# Nanobody design against a DUF1659 domain-containing protein

The target is a DUF1659 domain-containing protein from the Terrabacteria group.

Target sequence: MGKMQLLFSNEVTLDDNRSMRLEYKITENLKADSGEPYYGIQIAKYLGNNVEIDEIKGISYSKDKVEAIIKILYENVVTPISMVEIIDDLITLEAV

Starting nanobody, numbered sequentially along the chain: EVQLVESGGGLVQAGGSLRLSCVASGITIRNRNIAWYRQPPGNERDWVATIHSGGRNYADSVKGRFTVSRDNAKNTLYLQMNSLEPEDTATYYCWDISAKIWGQGTLVTVSS

Structure prediction before any mutation:
Amino acid sequence: MGKMQLLFSNEVTLDDNRSMRLEYKITENLKADSGEPYYGIQIAKYLGNNVEIDEIKGISYSKDKVEAIIKILYENVVTPISMVEIIDDLITLEAV
Amino acid sequence: EVQLVESGGGLVQAGGSLRLSCVASGITIRNRNIAWYRQPPGNERDWVATIHSGGRNYADSVKGRFTVSRDNAKNTLYLQMNSLEPEDTATYYCWDISAKIWGQGTLVTVSS
């Protein structure tokens, strides 16, 4: 039942001529106990026939906050391998 | 400790050009995605451009006028700004998303 919406994508030609595509998506899942939507982030990397995906399913009840984080990830070309650490850092910096 | 220090800002007439520098220490810029952001007076910080291993990305508002580049020997990132408009007036920051601290930035004022 979770929803997923693509917000941004990048396409990059690497030095070895392979094409890498990055997709940045907001996810929506309902909390089991309340039914309230809770928003997360998925990044998918497509490189040749290979796909690498990572996701944090629940970050905030605020869609606007999660969208702002996704925009920063897109702007800085963040990949799945580093997304969890970077998102944790971004959340921590806002709390300070 | 990672530091990114911006310089090269100043007052310039509309239509003019300016080159900003971002000197890095504590990291080697060769392997990193590094971005330019700007904060117009009284407004939120806006993305300008990012340099990364696969090339360079630009915000639509600056595409064709600004060029980001790097000099790995000097560990320095550059932003060449051409055809400047009053709307480009802002404090400009460079930022490595893995770095946790913004610097002071460099002020660019474009007069009509």

All structures and binding outcomes here come from computation, not from experiment.

## Trial 1: arginine in place of Ile97

When arginine is modeled in place of the binder's Ile97, the complex is greatly destabilized. In the starting design, this CDR3 isoleucine packs against the target's helical residues Asn76 and Ile86. The arginine variant has no reliable docking arrangement, so its contacts cannot be read. A long, charged side chain is probably a poor substitute in a spot that suits a compact hydrocarbon. The starting design remains the running best.

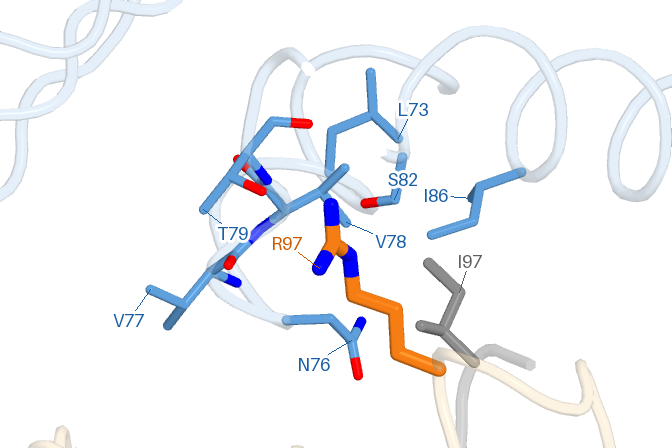
Arginine in place of Ile97, overlaid on the earlier pose near target Asn76 and Ile86, with the old side chain gray, the new one orange and target residues blue. Only one of the repeated predictions is pictured each time, with dashes for its possible hydrogen bonds; the description keeps to bonds found in a majority of the models.

## Trial 2: serine in place of Gly54

The variant with serine in place of Gly54 shows reduced predicted binding. This CDR2 glycine only grazes the target's Val12 and Thr13, whereas serine packs against its Leu14. Elsewhere, the binder's Trp47 gains a hydrogen bond to the backbone of target Glu75, and its Lys100 reaches target Leu93. These gains do not explain the decline, and the mutation is dropped.

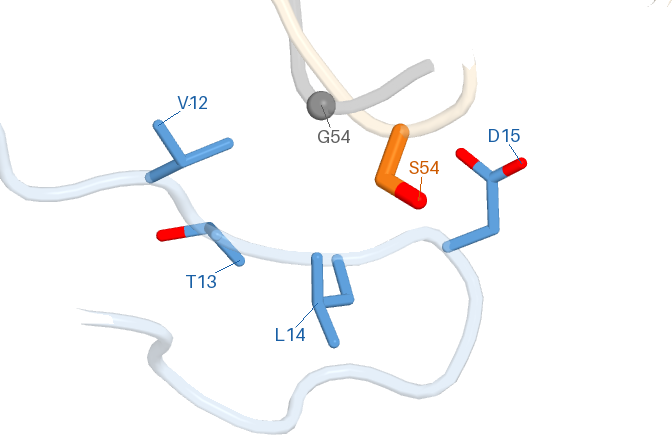
Serine in place of Gly54, beside target Val12, Thr13, Leu14 and Asp15.

## Trial 3: asparagine in place of Gly54

Built from the running best, the variant with asparagine in place of Gly54 is predicted to be the weaker binder. Asparagine merely brushes the target's Thr13, Leu14 and Asp15, and the binder's Asn57 loses its hydrogen bond to target Asn10. The amide finds no partner and may disturb the neighboring part of CDR2. Glycine stays.

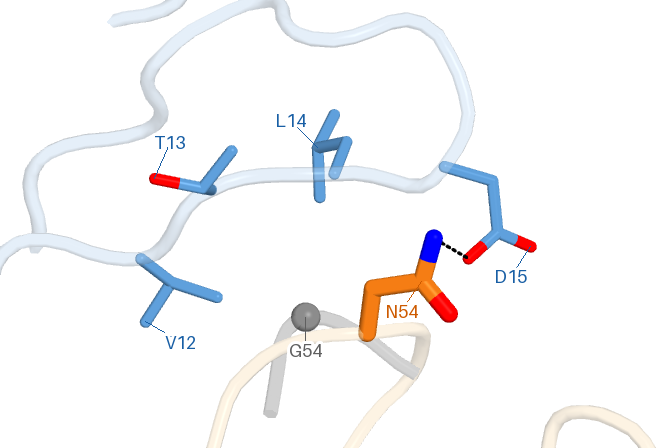
Asparagine in place of Gly54, near target Thr13, Leu14 and Asp15.

## Trial 4: phenylalanine in place of His52

With phenylalanine in place of His52, predicted binding goes up. The CDR2 histidine packs against the target's Val12 and Val77, and phenylalanine keeps that packing while extending it to Met20. These side chains are all hydrophobic, so a nonpolar ring plausibly suits them better than a polar imidazole.

The binder's Thr50 also settles against target Val77. The Trp47 and Lys100 contacts from trial 2 reappear, although that trial shows they are not enough in themselves. Phe52 joins the running best.

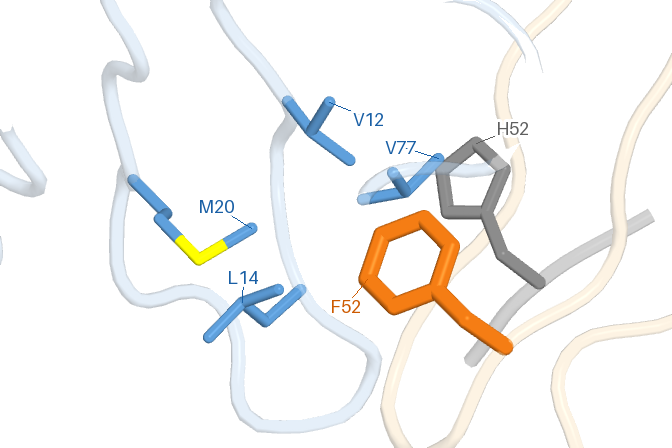
Phenylalanine in place of His52, among target Val12, Leu14, Met20 and Val77.

## Trial 5: leucine in place of Gly54

On this prediction, leucine in place of Gly54 would make binding weaker. In the running best, now carrying Phe52, the backbone of Gly54 forms a hydrogen bond with the backbone of target Asp15. Leucine packs against target Leu14 but gives up that bond, and the hydrophobic contact apparently does not cover the loss. The mutation is set aside.

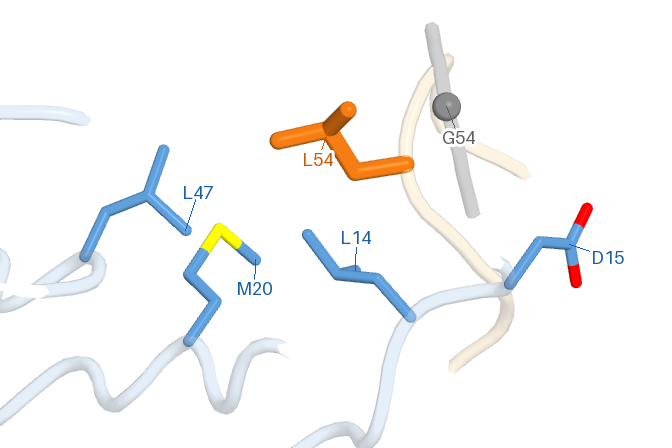
Leucine in place of Gly54, with target Leu14, Asp15, Met20 and Leu47.

## Trial 6: asparagine in place of Gly55

Modeling asparagine in place of Gly55 destabilizes the complex. This CDR2 glycine makes only glancing contact with target Val12, while asparagine packs against it and hydrogen-bonds to the backbone of target Thr13. The cost appears elsewhere in the binder: Trp47 loses its bond to the target's Glu75 backbone, Thr50 leaves Val77, and Phe52 leaves Met20. The new side chain seems to gain its local contacts by shifting the binder off more valuable ones, and Gly55 is retained.

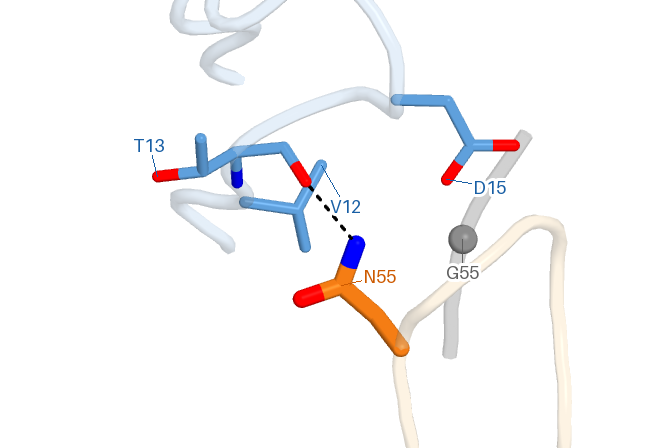
Asparagine in place of Gly55, next to target Val12, Thr13 and Asp15.

## Trial 7: leucine in place of Lys100

The variant with leucine in place of Lys100 shows improved predicted binding. The CDR3 lysine packs against the target's Asp89 and Leu93 and forms a salt bridge with Asp89. Leucine gives up the bridge, keeps the packing and also reaches target Leu90.

An exposed salt bridge often contributes little, because water solvates both charges well when they are apart. Covering the leucines on this helix is probably worth more. Leu100 is carried forward alongside Phe52.

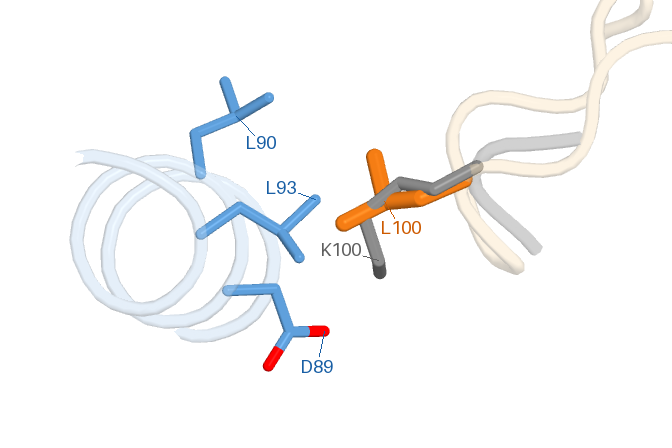
Leucine in place of Lys100, against target Asp89, Leu90 and Leu93.

## Trial 8: histidine in place of Leu100

Made from the new running best, the variant with histidine in place of Leu100 is expected to bind more weakly. Histidine touches the same target residues as leucine, namely Asp89, Leu90 and Leu93, so the contacts alone do not explain the result. A polar ring may simply gain less from lying against leucines than an aliphatic side chain does. Leu100 stays.

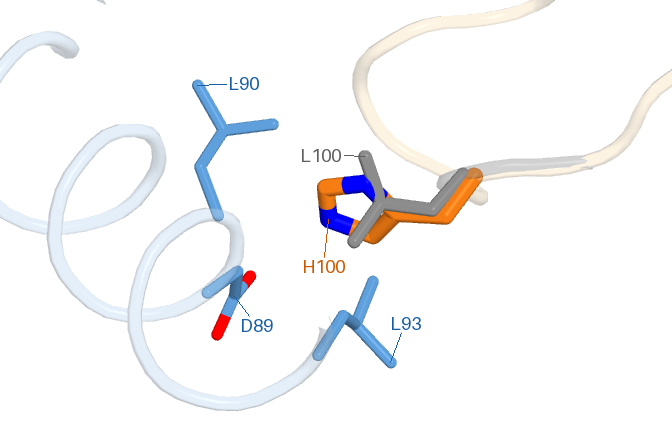
Histidine in place of Leu100, beside target Asp89, Leu90 and Leu93.

## Trial 9: phenylalanine in place of Arg56

With phenylalanine in place of Arg56, predicted binding stays about where it was. The CDR2 arginine forms a salt bridge with target Asp15, whereas phenylalanine only skims target Val12. The binder's Phe52, which by now also packs against target Leu14, loses that contact. Since these losses cost so little, the salt bridge is probably not a major support. The running best keeps Arg56.

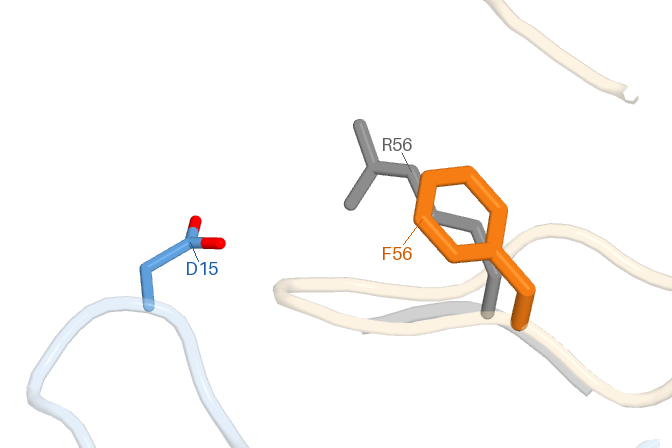
Phenylalanine in place of Arg56, shown with target Asp15.

## Trial 10: phenylalanine in place of Asn33

According to the prediction, phenylalanine in place of Asn33 would make binding far weaker. This CDR1 asparagine hydrogen-bonds to the backbone of the target's Asn76 and Val77, where a helix gives way to a loop. Phenylalanine packs against Val77, but its ring cannot replace those bonds. It likely leaves polar backbone groups covered and without a partner, which is costly at an interface. Asn33 is kept.

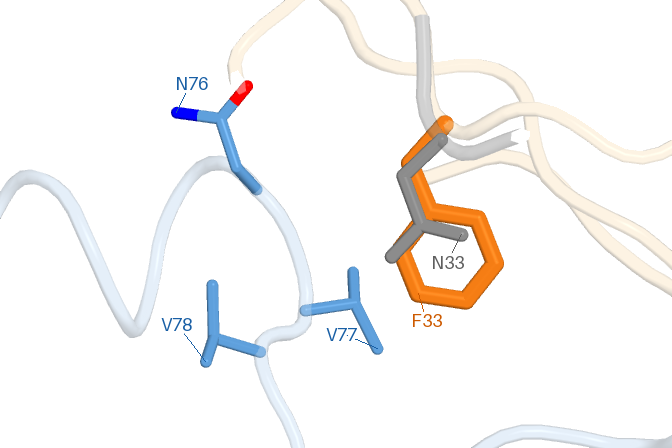
Phenylalanine in place of Asn33, near target Asn76, Val77 and Val78.

## Trial 11: lysine in place of Gly54

When lysine is modeled in place of Gly54, the complex is destabilized. Like leucine in trial 5, lysine packs against target Leu14 and loses the backbone hydrogen bond to target Asp15. It also brings a positive charge close to the target's Arg18. The missing bond and the repulsion may both contribute, and the running best is unchanged.

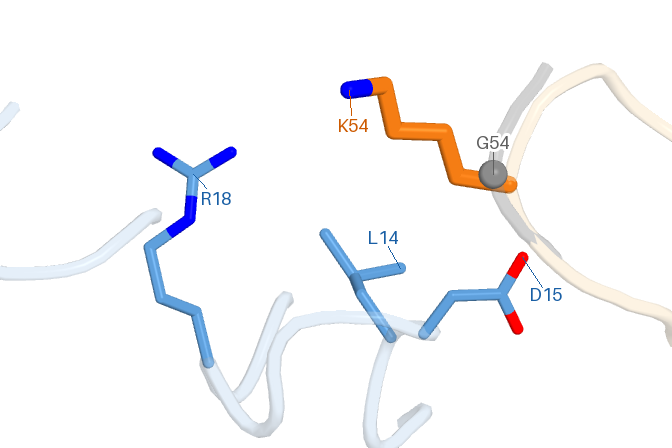
Lysine in place of Gly54, with target Leu14, Asp15 and Arg18.

## Trial 12: serine in place of Phe52

The variant with serine in place of Phe52 shows reduced binding in the model. Phenylalanine spans the target's Val12, Leu14, Met20 and Val77, while serine reaches only Val77. The binder's framework Tyr37 also stops packing against target Glu75. Taken with the histidine comparison, this suggests that position 52 needs both bulk and a nonpolar surface. Phe52 stays.

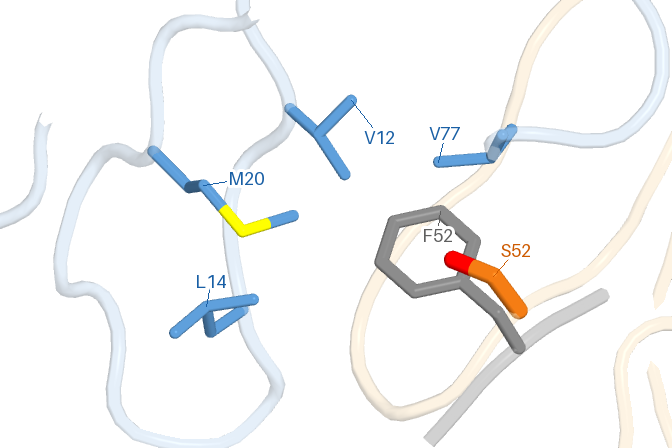
Serine in place of Phe52, facing target Val12, Leu14, Met20 and Val77.

## Trial 13: serine in place of Asn57

Built from the running best, the variant with serine in place of Asn57 is predicted to be the stronger binder. The CDR2 asparagine hydrogen-bonds to target Asn10 and to the backbone of target Tyr74, and packs against target Val77. Serine keeps only the bond to Asn10, so the contacts do not account for the gain. Perhaps the smaller side chain makes that bond with less crowding. Ser57 joins Phe52 and Leu100 in the running best.

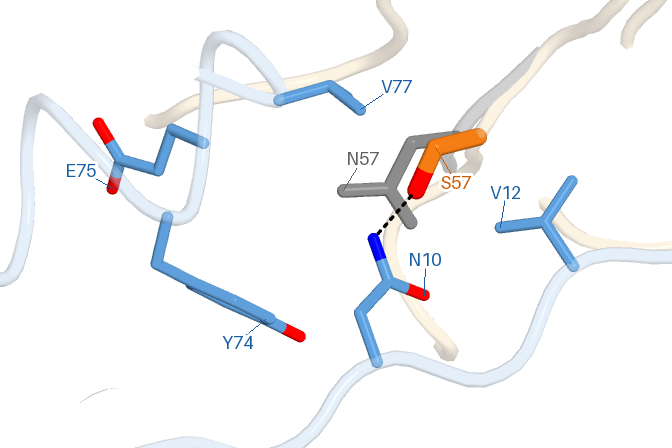
Serine in place of Asn57, with target Asn10, Tyr74 and Val77.

## Trial 14: lysine in place of Leu100

With lysine in place of Leu100, predicted binding goes down. In the running best, the leucine now packs against the target's Asp89 and Leu93. Restoring lysine recovers the salt bridge and still packs against Asp89, but lets go of Leu93. This agrees with trial 7 and supports the inference that hydrophobic cover matters more here than charge pairing. Leu100 is retained.

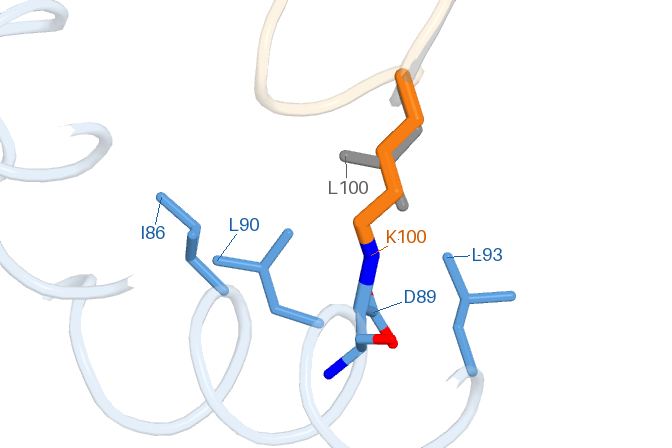
Lysine in place of Leu100, near target Asp89, Leu90 and Leu93.

## Trial 15: tryptophan in place of Ile97

On this prediction, tryptophan in place of Ile97 would make binding much weaker. Tryptophan packs against the target's Asn76 and Ile86 just as isoleucine does, while the binder's Leu100 loses contact with target Asp89. That change seems modest for so large a drop. Since arginine also fares very badly here, a reasonable inference is that the site has little room for a larger side chain, whether charged or aromatic. Ile97 stays.

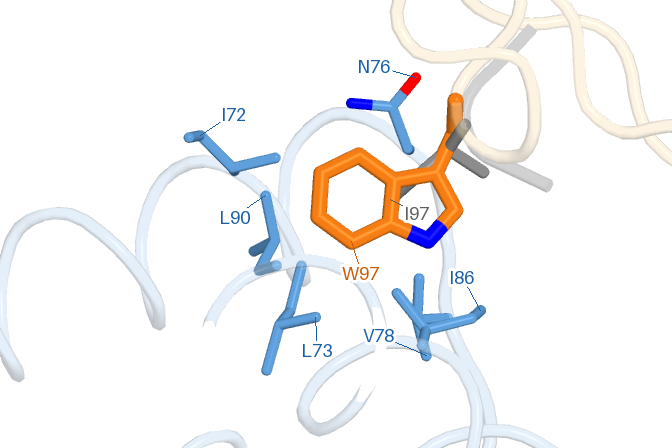
Tryptophan in place of Ile97, among target Ile72, Asn76, Ile86 and Leu90.

## Trial 16: histidine in place of Gly55

Modeling histidine in place of Gly55 greatly destabilizes the complex. Glycine here lightly touches the target's Leu14 and Asp15, whereas histidine packs against its Val12. The binder's Ser53 gains packing on target Leu14 and hydrogen bonds to the side chain and backbone of target Asp15.

Meanwhile, the binder's Tyr37, Thr50 and Phe52 lose their packing on target Glu75, Val77 and Leu14, respectively. As with asparagine, a side chain at position 55 appears to reseat the binder at the expense of its central contacts. Glycine is kept.

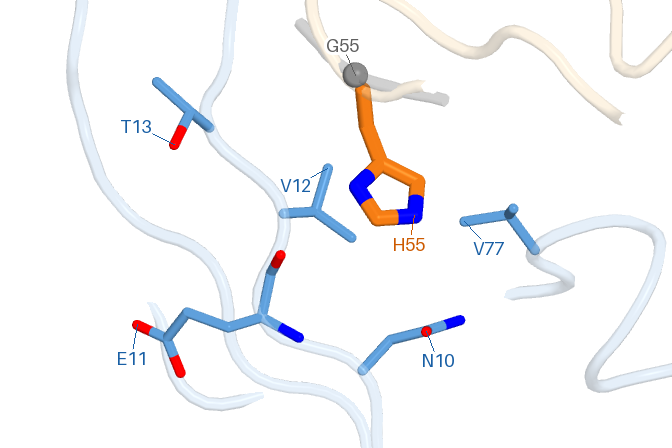
Histidine in place of Gly55, with the old binder overlaid on the new pose, near target Val12, Thr13 and Val77.

## Trial 17: leucine in place of Gly54

The variant with leucine in place of Gly54, this time in a binder carrying Leu100 and Ser57, shows essentially unchanged predicted binding. Leucine again packs against target Leu14, but now the backbone hydrogen bond to target Asp15 survives. That may be why the penalty of trial 5 disappears, and it suggests that a mutation's effect depends on the surrounding design. With no clear gain, Gly54 stays.

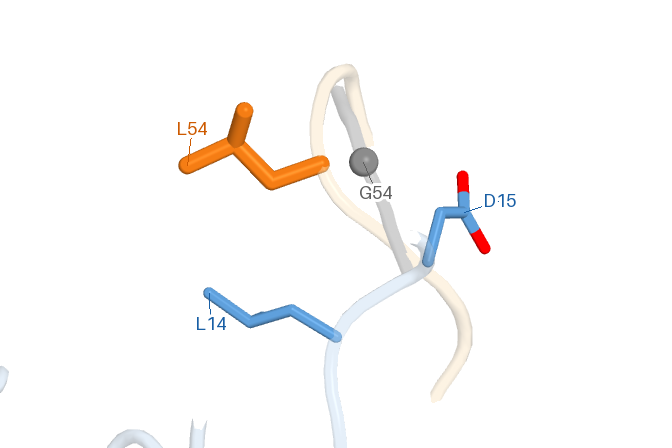
Leucine in place of Gly54, beside target Leu14 and Asp15.

## The overall best design

The best design carries phenylalanine in place of His52, serine in place of Asn57 and leucine in place of Lys100. It is predicted to bind far better than the starting nanobody, and its interface is modeled with confidence.

Final sequence: EVQLVESGGGLVQAGGSLRLSCVASGITIRNRNIAWYRQPPGNERDWVATIFSGGRSYADSVKGRFTVSRDNAKNTLYLQMNSLEPEDTATYYCWDISALIWGQGTLVTVSS

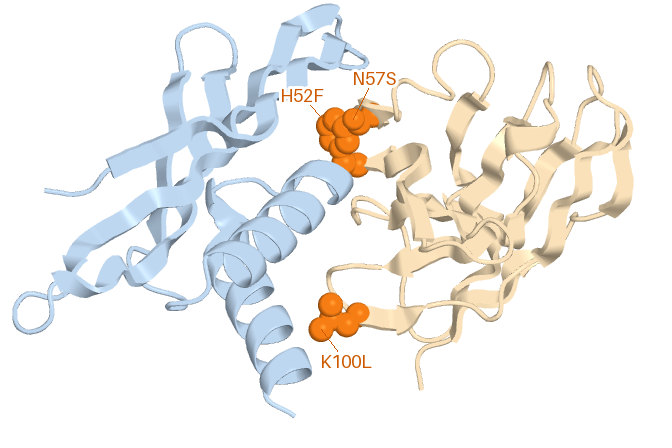
The whole final complex, with the target pale blue, the binder pale orange and the side chains that differ from the start as orange spheres.

## What this target wants from a binder

The predictions favor polar partners for the target's stretch from Glu75 to Val77. The binder's Asn33 bonds to the backbone there, and an aromatic replacement is very costly. Its Tyr37, Trp47 and Thr50 add hydrogen bonds and packing, and Trp95 lies against target Ile72 and Asn76, though none of these was mutated.

On the target's hydrophobic surfaces, the predictions favor nonpolar side chains of the right size. Binder position 52 does best with phenylalanine over Val12, Leu14, Met20 and Val77. Position 97 prefers compact isoleucine against Asn76 and Ile86 to either arginine or tryptophan. Position 100 prefers leucine near Leu93 to histidine or a salt-bridging lysine.

In the rest of CDR2, the models mostly favor small residues: serine at 57 to bond with target Asn10, glycine at 55, and glycine at 54 with its backbone bond to target Asp15. Leucine at 54 is tolerated only in the design where that bond persists, and the salt bridge from Arg56 appears dispensable. The predictions argue against bulk at 55 or 97, a positive charge near target Arg18, and new peripheral contacts that loosen the packing around target Glu75 and Val77.